# Questions at the interface: designing a minibinder for a glycerophosphodiester phosphodiesterase family protein

Target, a glycerophosphodiester phosphodiesterase family protein from Cellulomonas (possibly one domain of it): MHARPRDGRGRSPVGRASRARHRPLAPRYADGVGLCKDRVLPRTPDGRLAPPTSVVRDAHREHLTVHAWTFRRENTFLPTDLRRGDDPAGTGDLAAELRAFVGAGGDGLFTDNPDVAVAALGARP

Starting minibinder, 67 residues: MKKISIYARVEFLVEHDGRIISIFPASLDPEKARRALAEIAARFRVKTSFPPFTFEELSDDAFLFRR

Computed backbone of the complex, before any changes:
């Protein structure tokens, strides 16, 4: 199985999301929710990183952590203001996107580049 | 089970601004995940876990996540 999110905006290979909270979620039943990264950090019409949505605040009110996917280093997957150079396959500023996500209150993430994520968010090398 | 455990073969835990951040390799390739584990463990002081996390699909783009 090699299904993966399309185009860096992230998309699960399965169904629809909007009813996730209809079942009462006690903390013991679930610890968190996984979402496409755009649900936390949307893009402006010209593709730049926009201010965070309320989704993390809302999830935390329900005692759920937020995990997002898929963070990828290639420019084509990044907000336009975080890209480096003109090559869509070139490496952009994934670290800045990750810090913005965590700064918005994100609790966890799925990434093709875990070395970048550990370096950006953890102790200095 | 049809849950999507295939996204979580290893979890790295880092402390960032007083919070613990969970980092999952998204790759489905087990060898790439093992290489990432070895490289990261050699360079950084991070905690790792090998979860039997349960992921329950809710919809196209949302999962419940349970340890």
């Amino acid at each position: 199985m090699h299904a993966r999110p399309r185009d860096g905006r992230g998309r699960s290979p399965v169904g629809r999301a909007s009813r996730a909270r209809h079942r009462p979620l006690a903390p013991r039943y679930a610890d968190g929710v996984g979402l496409c990264k755009d649900r936390v950090l949307p893009r402006t019409p010209d593709g730049r990183l926009a201010p965070p949505t309320s989704v993390v605040r809302d999830a935390h009110r329900e005692h759920l952590t937020v995990h997002a996917w898929t963070f990828r280093r290639e420019n084509t997957f990044l907000p336009t203001d975080l890209r480096r150079g003109d090559d869509p396959a070139g490496t952009g500023d994934l670290a800045a996107e990750l810090r913005a996500f965590v700064g918005a209150g994100g609790d966890g993430l799925f990434t093709d580049n875990p070395d970048v994520a550990v370096a950006a968010l953890g102790a200095r090398p | 089970m049809k849950k999507i455990s295939i996204y979580a073969r290893v979890e790295f835990l880092v402390e960032h601004d007083g919070r613990i951040i969970s980092i999952f390799p998204a790759s489905l390739d087990p060898e790439k995940a093992r290489r990432a584990l070895a490289e990261i463990a050699a360079r950084f002081r991070v905690k790792t876990s090998f979860p039997p996390f349960t992921f329950e699909e809710l919809s196209d783009d949302a999962f419940l996540f349970r340890r």

Where does the binder sit? It lies across two target strand segments, D31 to C36 and G108 to T111, and beside a helix running from P114 to L121. That helix offers a mostly hydrophobic face, including V118 and L121. Charged residues ring the site: R39, R99, D107 and D115.

How does the starting design hold on? Backbone hydrogen bonds join its S22, F24 and A26 to the target's D107, L109 and T111, and its F63 and F65 to the target's D31, G32 and G34. Between these, F12, V14, I23 and I40 cover the helix. R19 and D61 form salt bridges with the target's D107 and R39.

How far can this be trusted? Every structure and every outcome here is computed, a judgement of how good the interface looks, and no experiment stands behind any of it.

Each candidate below is compared with the template, the best design so far.

## 1. Positions 14 and 40

How do V to A at position 14 and I to L at position 40 look for binding? Poor: predicted binding deteriorates, and the template stays as it was. In the template, V14 packs against the target's V118, L121 and G122; A14 keeps only a faint touch on G122. L40 still meets D115 and V118 but loses P114, and the whole pose shifts. Alanine's smaller side chain probably covers too little of this hydrophobic surface, though the two swaps are not separated.

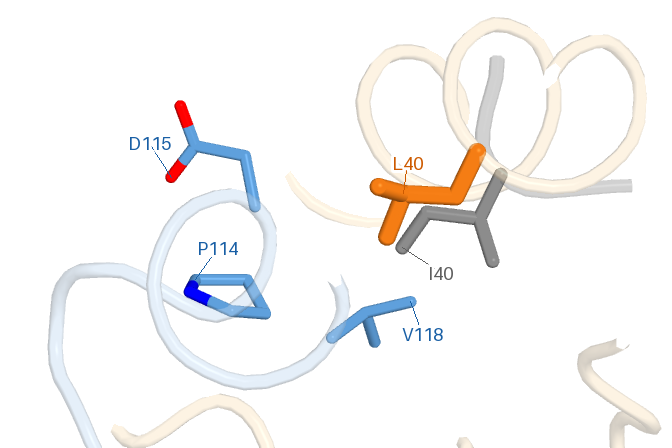
I to L at position 40, with the old side chain gray, the new one orange and the target's P114, D115 and V118 blue. Dashes in these pictures mark polar contacts in a single prediction; some don't hold up in repeat predictions, and the text doesn't count them.

## 2. Positions 24 and 39

Evaluate the effect of F to L at position 24 and E to R at position 39 on the affinity of the binder for the target. No discernible effect on affinity is predicted, and the template is kept. L24 gives up F24's contact with the target's H67 but keeps F110 and the backbone bonds to L109 and T111. On helix 1, E39 sits near D115, a like charge; R39 forms a salt bridge with it instead, and the binder's F44 gains contact with R124. The better charge match may offset the lost H67 contact.

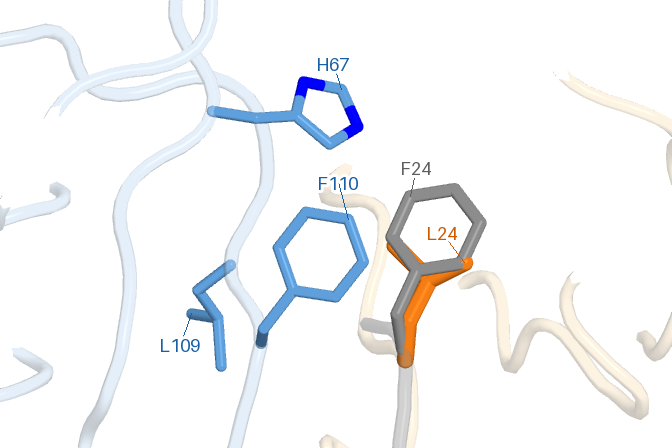
F to L at position 24, with the target's H67, L109 and F110.

## 3. Positions 19 and 57

Are R to L at position 19 and E to Y at position 57 neutral as far as binding goes? No, they are predicted to be strongly detrimental together, and the template stands. The model finds no dependable placement for this candidate. In the template, R19's side chain hydrogen-bonds to the backbone of the target's V102, G105 and G106 and forms a salt bridge with D107. E57 has no lasting contact with the target. Leucine carries no charge to answer D107, which makes position 19 the likelier culprit, but the pair was not split.

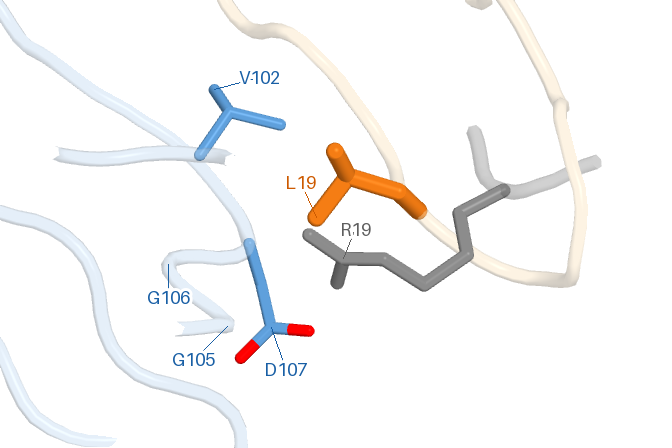
R to L at position 19, the variant laid onto the earlier design's pose, with the target's V102, G105, G106 and D107.

## 4. Position 55

Assume F to Y at position 55 were introduced. Is binding to the target predicted to drop? No, it is predicted to stay level, and the template does not change. F55, on strand 4, only grazes the target's F110, and Y55 loses even that. Nearby, the binder's F63 picks up contacts with G34 and F110. So little rests on this side chain that an added hydroxyl probably matters little.

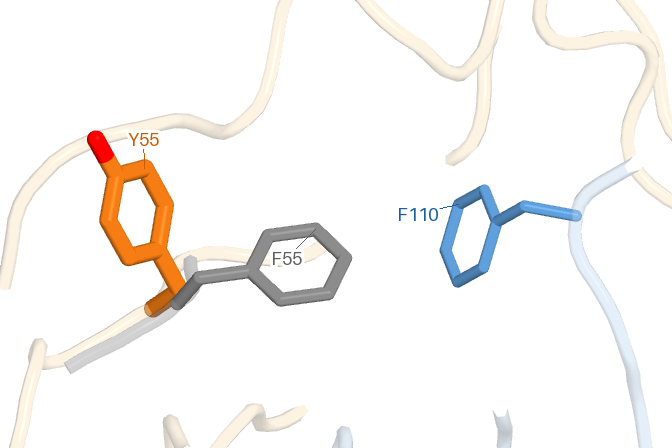
F to Y at position 55, with the target's F110.

## 5. Positions 22 and 23

Should S to V at position 22 with I to E at position 23 be considered a gain-of-binding variant? No, it is predicted to lose binding heavily, and the template remains. No trustworthy pose emerges. In the template, S22 pairs backbone to backbone with the target's D107 and L109, while I23 is buried against L109, P114, A117 and V118. Glutamate would bring a charge into that hydrophobic pocket, a plausible cause of the failure, although V22 came along with it.

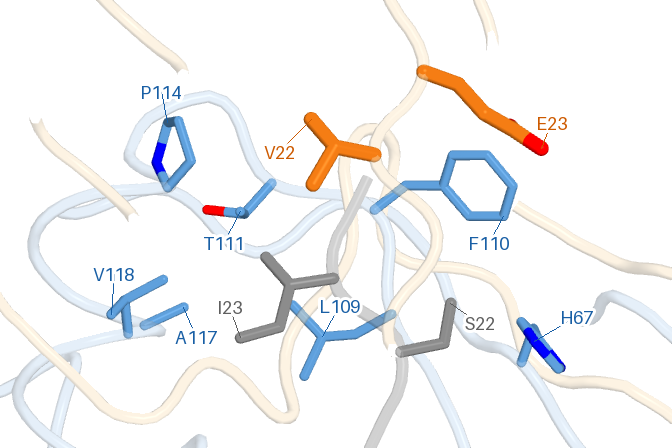
S to V at position 22 and I to E at position 23, the variant laid onto the earlier design's pose, with the target's H67, L109, F110, T111, P114, A117 and V118.

## 6. Position 60

How does D to T at position 60 look for binding? Unremarkable, with predicted binding unchanged and the template retained. D60 lies in a loop and makes only a marginal contact with the target's S12, which T60 gives up. With so little at stake, losing the charge seems to cost nothing.

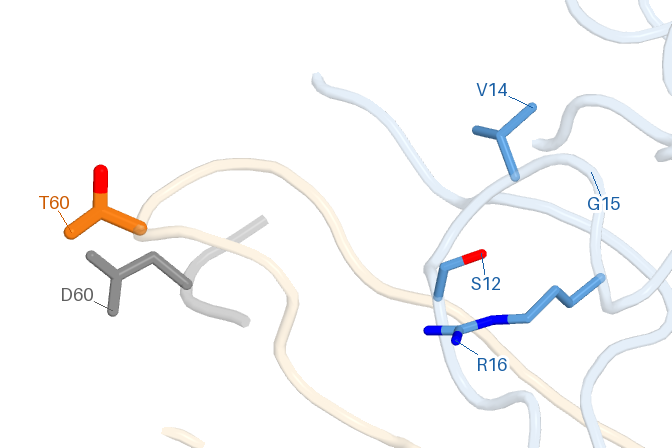
D to T at position 60, with the target's S12, V14, G15 and R16.

## 7. Positions 16 and 25

Evaluate the effect of H to R at position 16 and P to L at position 25 on the affinity of the binder for the target. Affinity is predicted to increase, and this candidate becomes the template. H16 packs on the target's V102 and L121 and hydrogen-bonds to the backbone of L121. R16 drops V102, keeps L121, and bonds to the backbone of both A120 and L121, despite lying near the like-charged R99. L25 rests on P114 just as P25 did. The extra hydrogen bond may help, but the gain belongs to the pair.

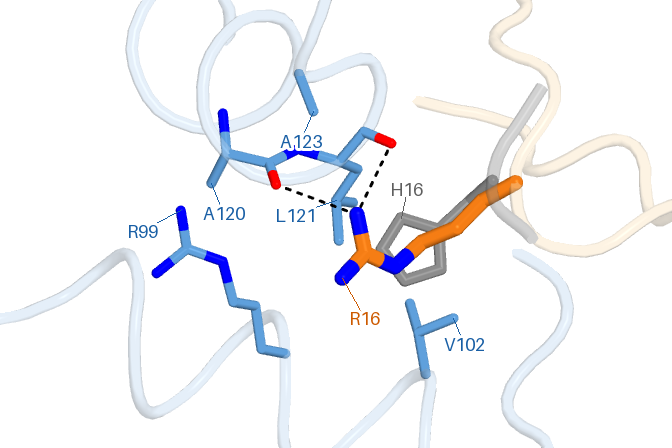
H to R at position 16, with the target's R99, V102, A120, L121 and A123.

## 8. Position 16

Is R to D at position 16 a neutral change as far as binding goes? No, it is predicted to be severely detrimental, and the template keeps R16. The model no longer places the binder with any confidence. Charge alone would suggest the reverse, since aspartate is opposite in charge to the target's nearby R99. The shorter side chain may simply fail to replace R16's contacts with A120 and L121.

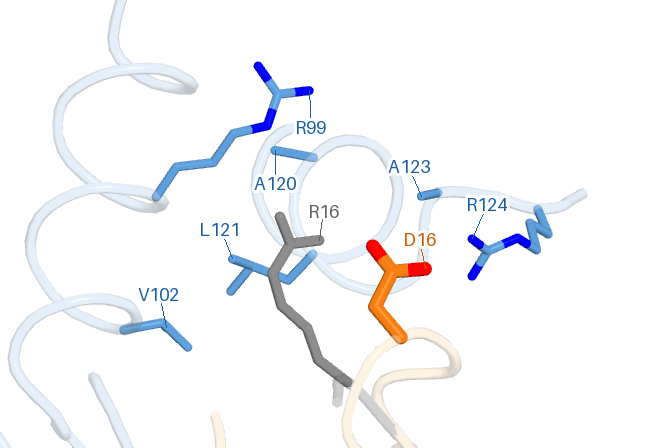
R to D at position 16, the variant laid onto the earlier design's pose, with the target's R99, V102, A120, L121, A123 and R124.

## 9. Position 26

Assume A to V at position 26 were introduced. Is binding to the target predicted to drop? Yes, it is predicted to drop, and the template is unchanged. Yet V26 keeps everything A26 had: packing on the target's F110 and T111, and backbone pairing with T111. The binder's F63 even gains G34 and F110, and its L64 gains V33. The contacts do not explain this result.

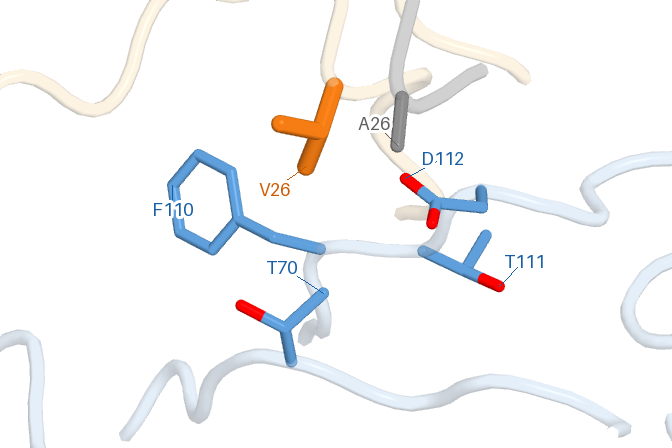
A to V at position 26, with the target's T70, F110, T111 and D112.

## 10. Positions 15 and 25

Should E to D at position 15 with L to F at position 25 be considered a gain-of-binding variant? No, a large loss of binding is predicted, and the template holds. Again no pose can be relied on. E15 merely brushes the target's L121, whereas L25 packs on P114. Phenylalanine may be too bulky for a spot that accepts proline and leucine, but E15D is not ruled out as a contributor.

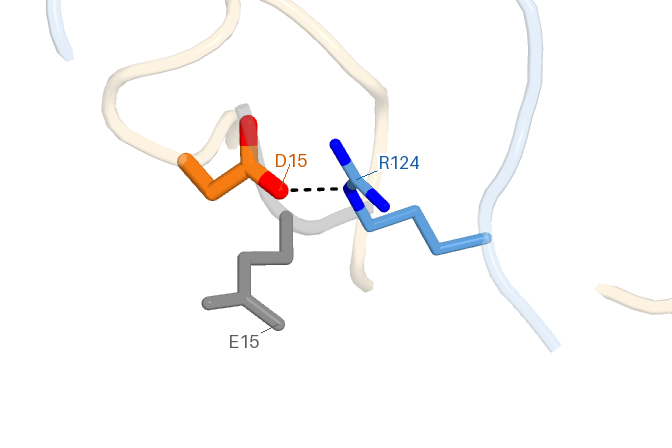
E to D at position 15, with the target's R124.

## 11. Positions 24 and 63

How do F to I at position 24 and F to I at position 63 look for binding? Promising: predicted binding improves, and the template now carries both. I24 loses the target's H67 but keeps F110 and the backbone pairing with L109 and T111. I63, on strand 5, keeps W69 and the backbone bond to G34, and now packs on G34 as well. Smaller hydrophobic side chains may fit better here; which of the two matters more is unknown.

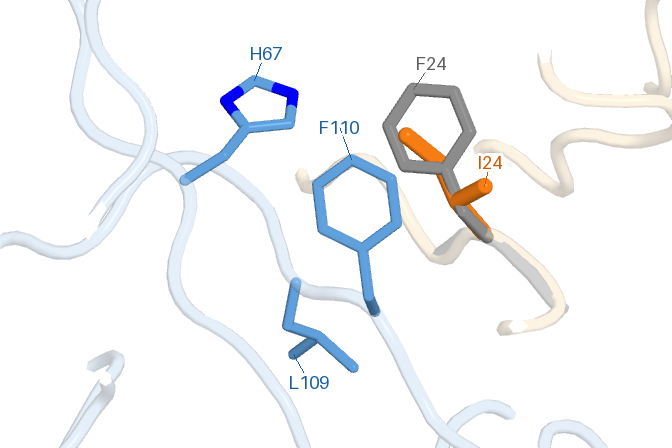
F to I at position 24, with the target's H67, L109 and F110.

## 12. Positions 36 and 53

Evaluate the effect of A to M at position 36 and F to T at position 53 on the affinity of the binder for the target. Affinity is predicted to decrease, so the template stays put. A36, on helix 1, scarcely reaches the target's P114, while M36 packs on both P114 and D115. Position 53 has no steady contact before or after. More contact accompanies a poorer prediction, and the contacts do not say why.

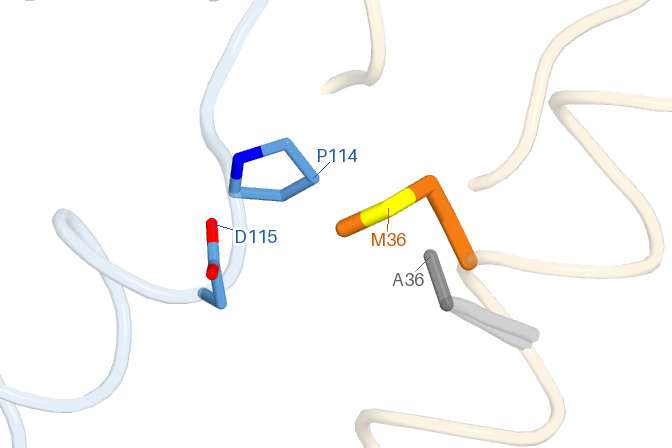
A to M at position 36, with the target's P114 and D115.

## 13. Position 23

Is I to V at position 23 a neutral change as far as binding goes? No, it is predicted to be beneficial, and V23 joins the template. V23 touches the same four target residues as I23: L109, P114, A117 and V118. Around it, the binder's V14 exchanges G122 for A123 and I21 gains L121, while R16 loses its bond to A120 and R43 its salt bridge with D115. A slightly smaller side chain may let the neighbors settle better.

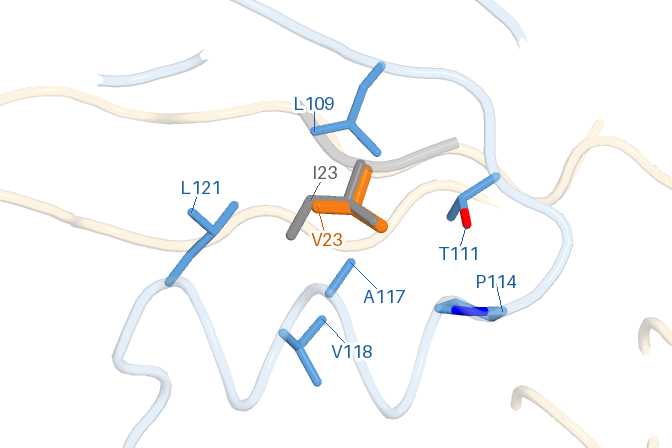
I to V at position 23, the old binder laid onto the new pose, with the target's L109, T111, P114, A117, V118 and L121.

## 14. Positions 13 and 63

Assume L to E at position 13 and I to F at position 63 were introduced. Is binding to the target predicted to drop? Yes, sharply, and the template is untouched. F63 keeps W69 and the backbone bond to G34, but trades packing on G34 for the target's V14. The pose shifts, and the binder's V14, I21 and V23 lose A123, L121 and V118. Position 13 never holds the target. Since earlier templates carried F63, the new charge at 13 may share the blame.

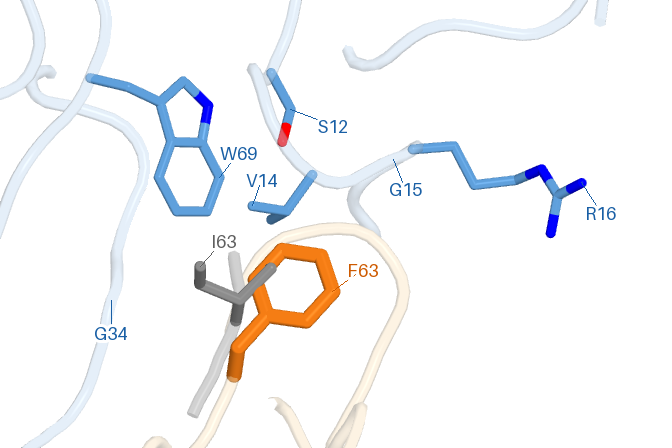
I to F at position 63, with the target's S12, V14, G15, R16, G34 and W69.

## 15. Positions 40 and 62

Should I to Y at position 40 with A to W at position 62 be considered a gain-of-binding variant? No, it is predicted to lose binding by a wide margin, and the template persists. Y40 keeps D115 but loses P114. A62 lightly touches the target's G34, L35, R39 and W69; W62 packs on V33 and L35. The pose moves, again costing the binder's V14, I21 and V23 their contacts with A123, L121 and V118. Added bulk probably displaces the binder, from one position or both.

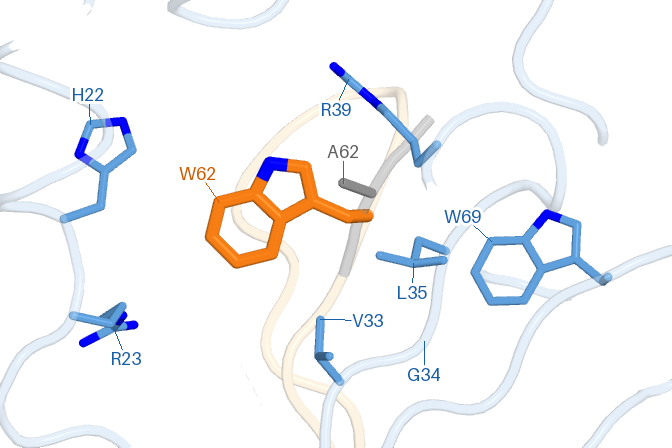
A to W at position 62, with the target's H22, R23, V33, G34, L35, R39 and W69.

## 16. Positions 57 and 61

How do E to L at position 57 and D to G at position 61 look for binding? Poor: predicted binding deteriorates, and the template carries on. D61 pairs through its backbone with the target's C36, packs on it, and forms a salt bridge with R39. G61 does none of this. The binder's D60 takes over the salt bridge and L64 gains Y29, evidently without full compensation. Glycine has no side chain to offer R39, a likely factor; position 57 has no steady contact either way.

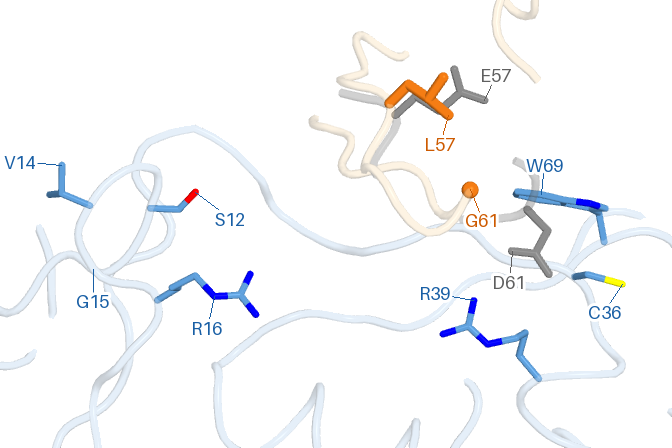
E to L at position 57 and D to G at position 61, with the target's S12, V14, G15, R16, C36, R39 and W69.

## 17. Positions 39 and 65

Evaluate the effect of E to N at position 39 and F to Q at position 65 on the affinity of the binder for the target. Affinity is predicted to decrease greatly, and the template is not replaced. N39 packs on D115, relieving the like charges. But F65, which packs on the target's G32, V33 and H67 and pairs with the backbone of D31 and G32, gives way to a Q65 with no steady contact. The pose shifts as well. Polar glutamine is probably a poor stand-in for an aromatic ring here, though the swaps were tested together.

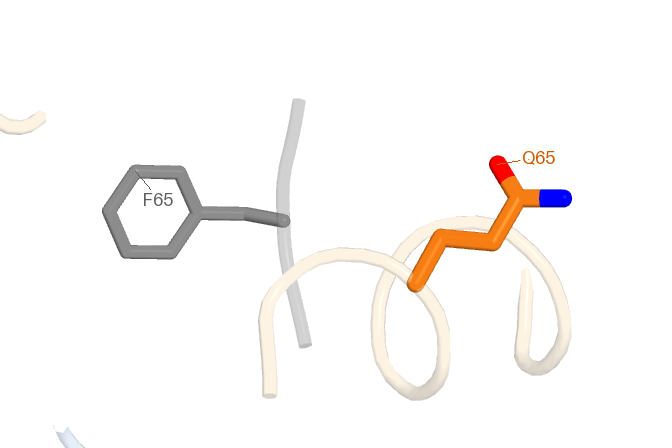
F to Q at position 65, the old binder laid onto the new pose, with no target residue close enough to be drawn.

## The design that remains

Which design comes out best? The template from the I to V swap at position 23, which also carries R16, I24, L25 and I63. Its predicted binding is far better than the starting design's.

Final minibinder: MKKISIYARVEFLVERDGRIISVILASLDPEKARRALAEIAARFRVKTSFPPFTFEELSDDAILFRR

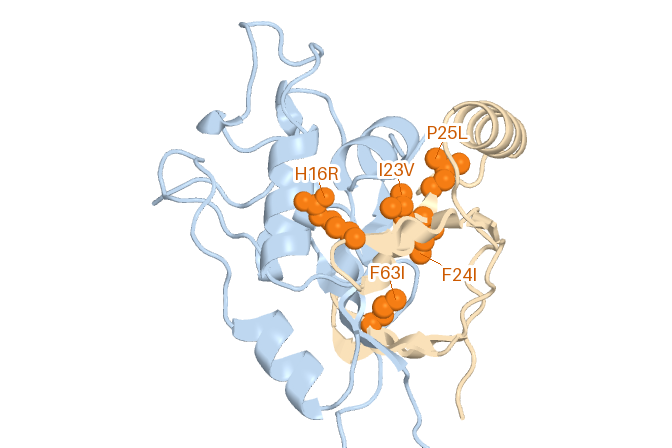
The whole final complex, target pale blue and binder pale orange, with the side chains that differ from the start as orange spheres.

## What does this target want from a binder?

Which positions carry the interface? The predictions favor compact hydrophobic side chains against the helix: V14, V23 and I40. Valine beats isoleucine at 23 in a direct test; the cases against A14, Y40 and a charged E23 come from paired swaps.

What do the strands need? Backbone pairing through positions 22, 24, 26, 63 and 65, with modest side chains at most of them. Isoleucine suits 24 and 63 as a pair, A26 is preferred over valine, and F65 appears worth keeping.

Where does charge belong? R16 is clearly favored over aspartate. R19, facing D107, and D61, facing R39, look valuable, though each was tested only alongside another swap. Near D115, arginine at 39 is tolerated but brings no clear gain.

What should be avoided? Charge in the hydrophobic pocket and, more tentatively, extra bulk at 25, 36 and 62. Added contacts alone are no guide, as positions 26 and 36 show. Positions 55 and 60 tolerate the single changes tried, so they look like freer places to vary.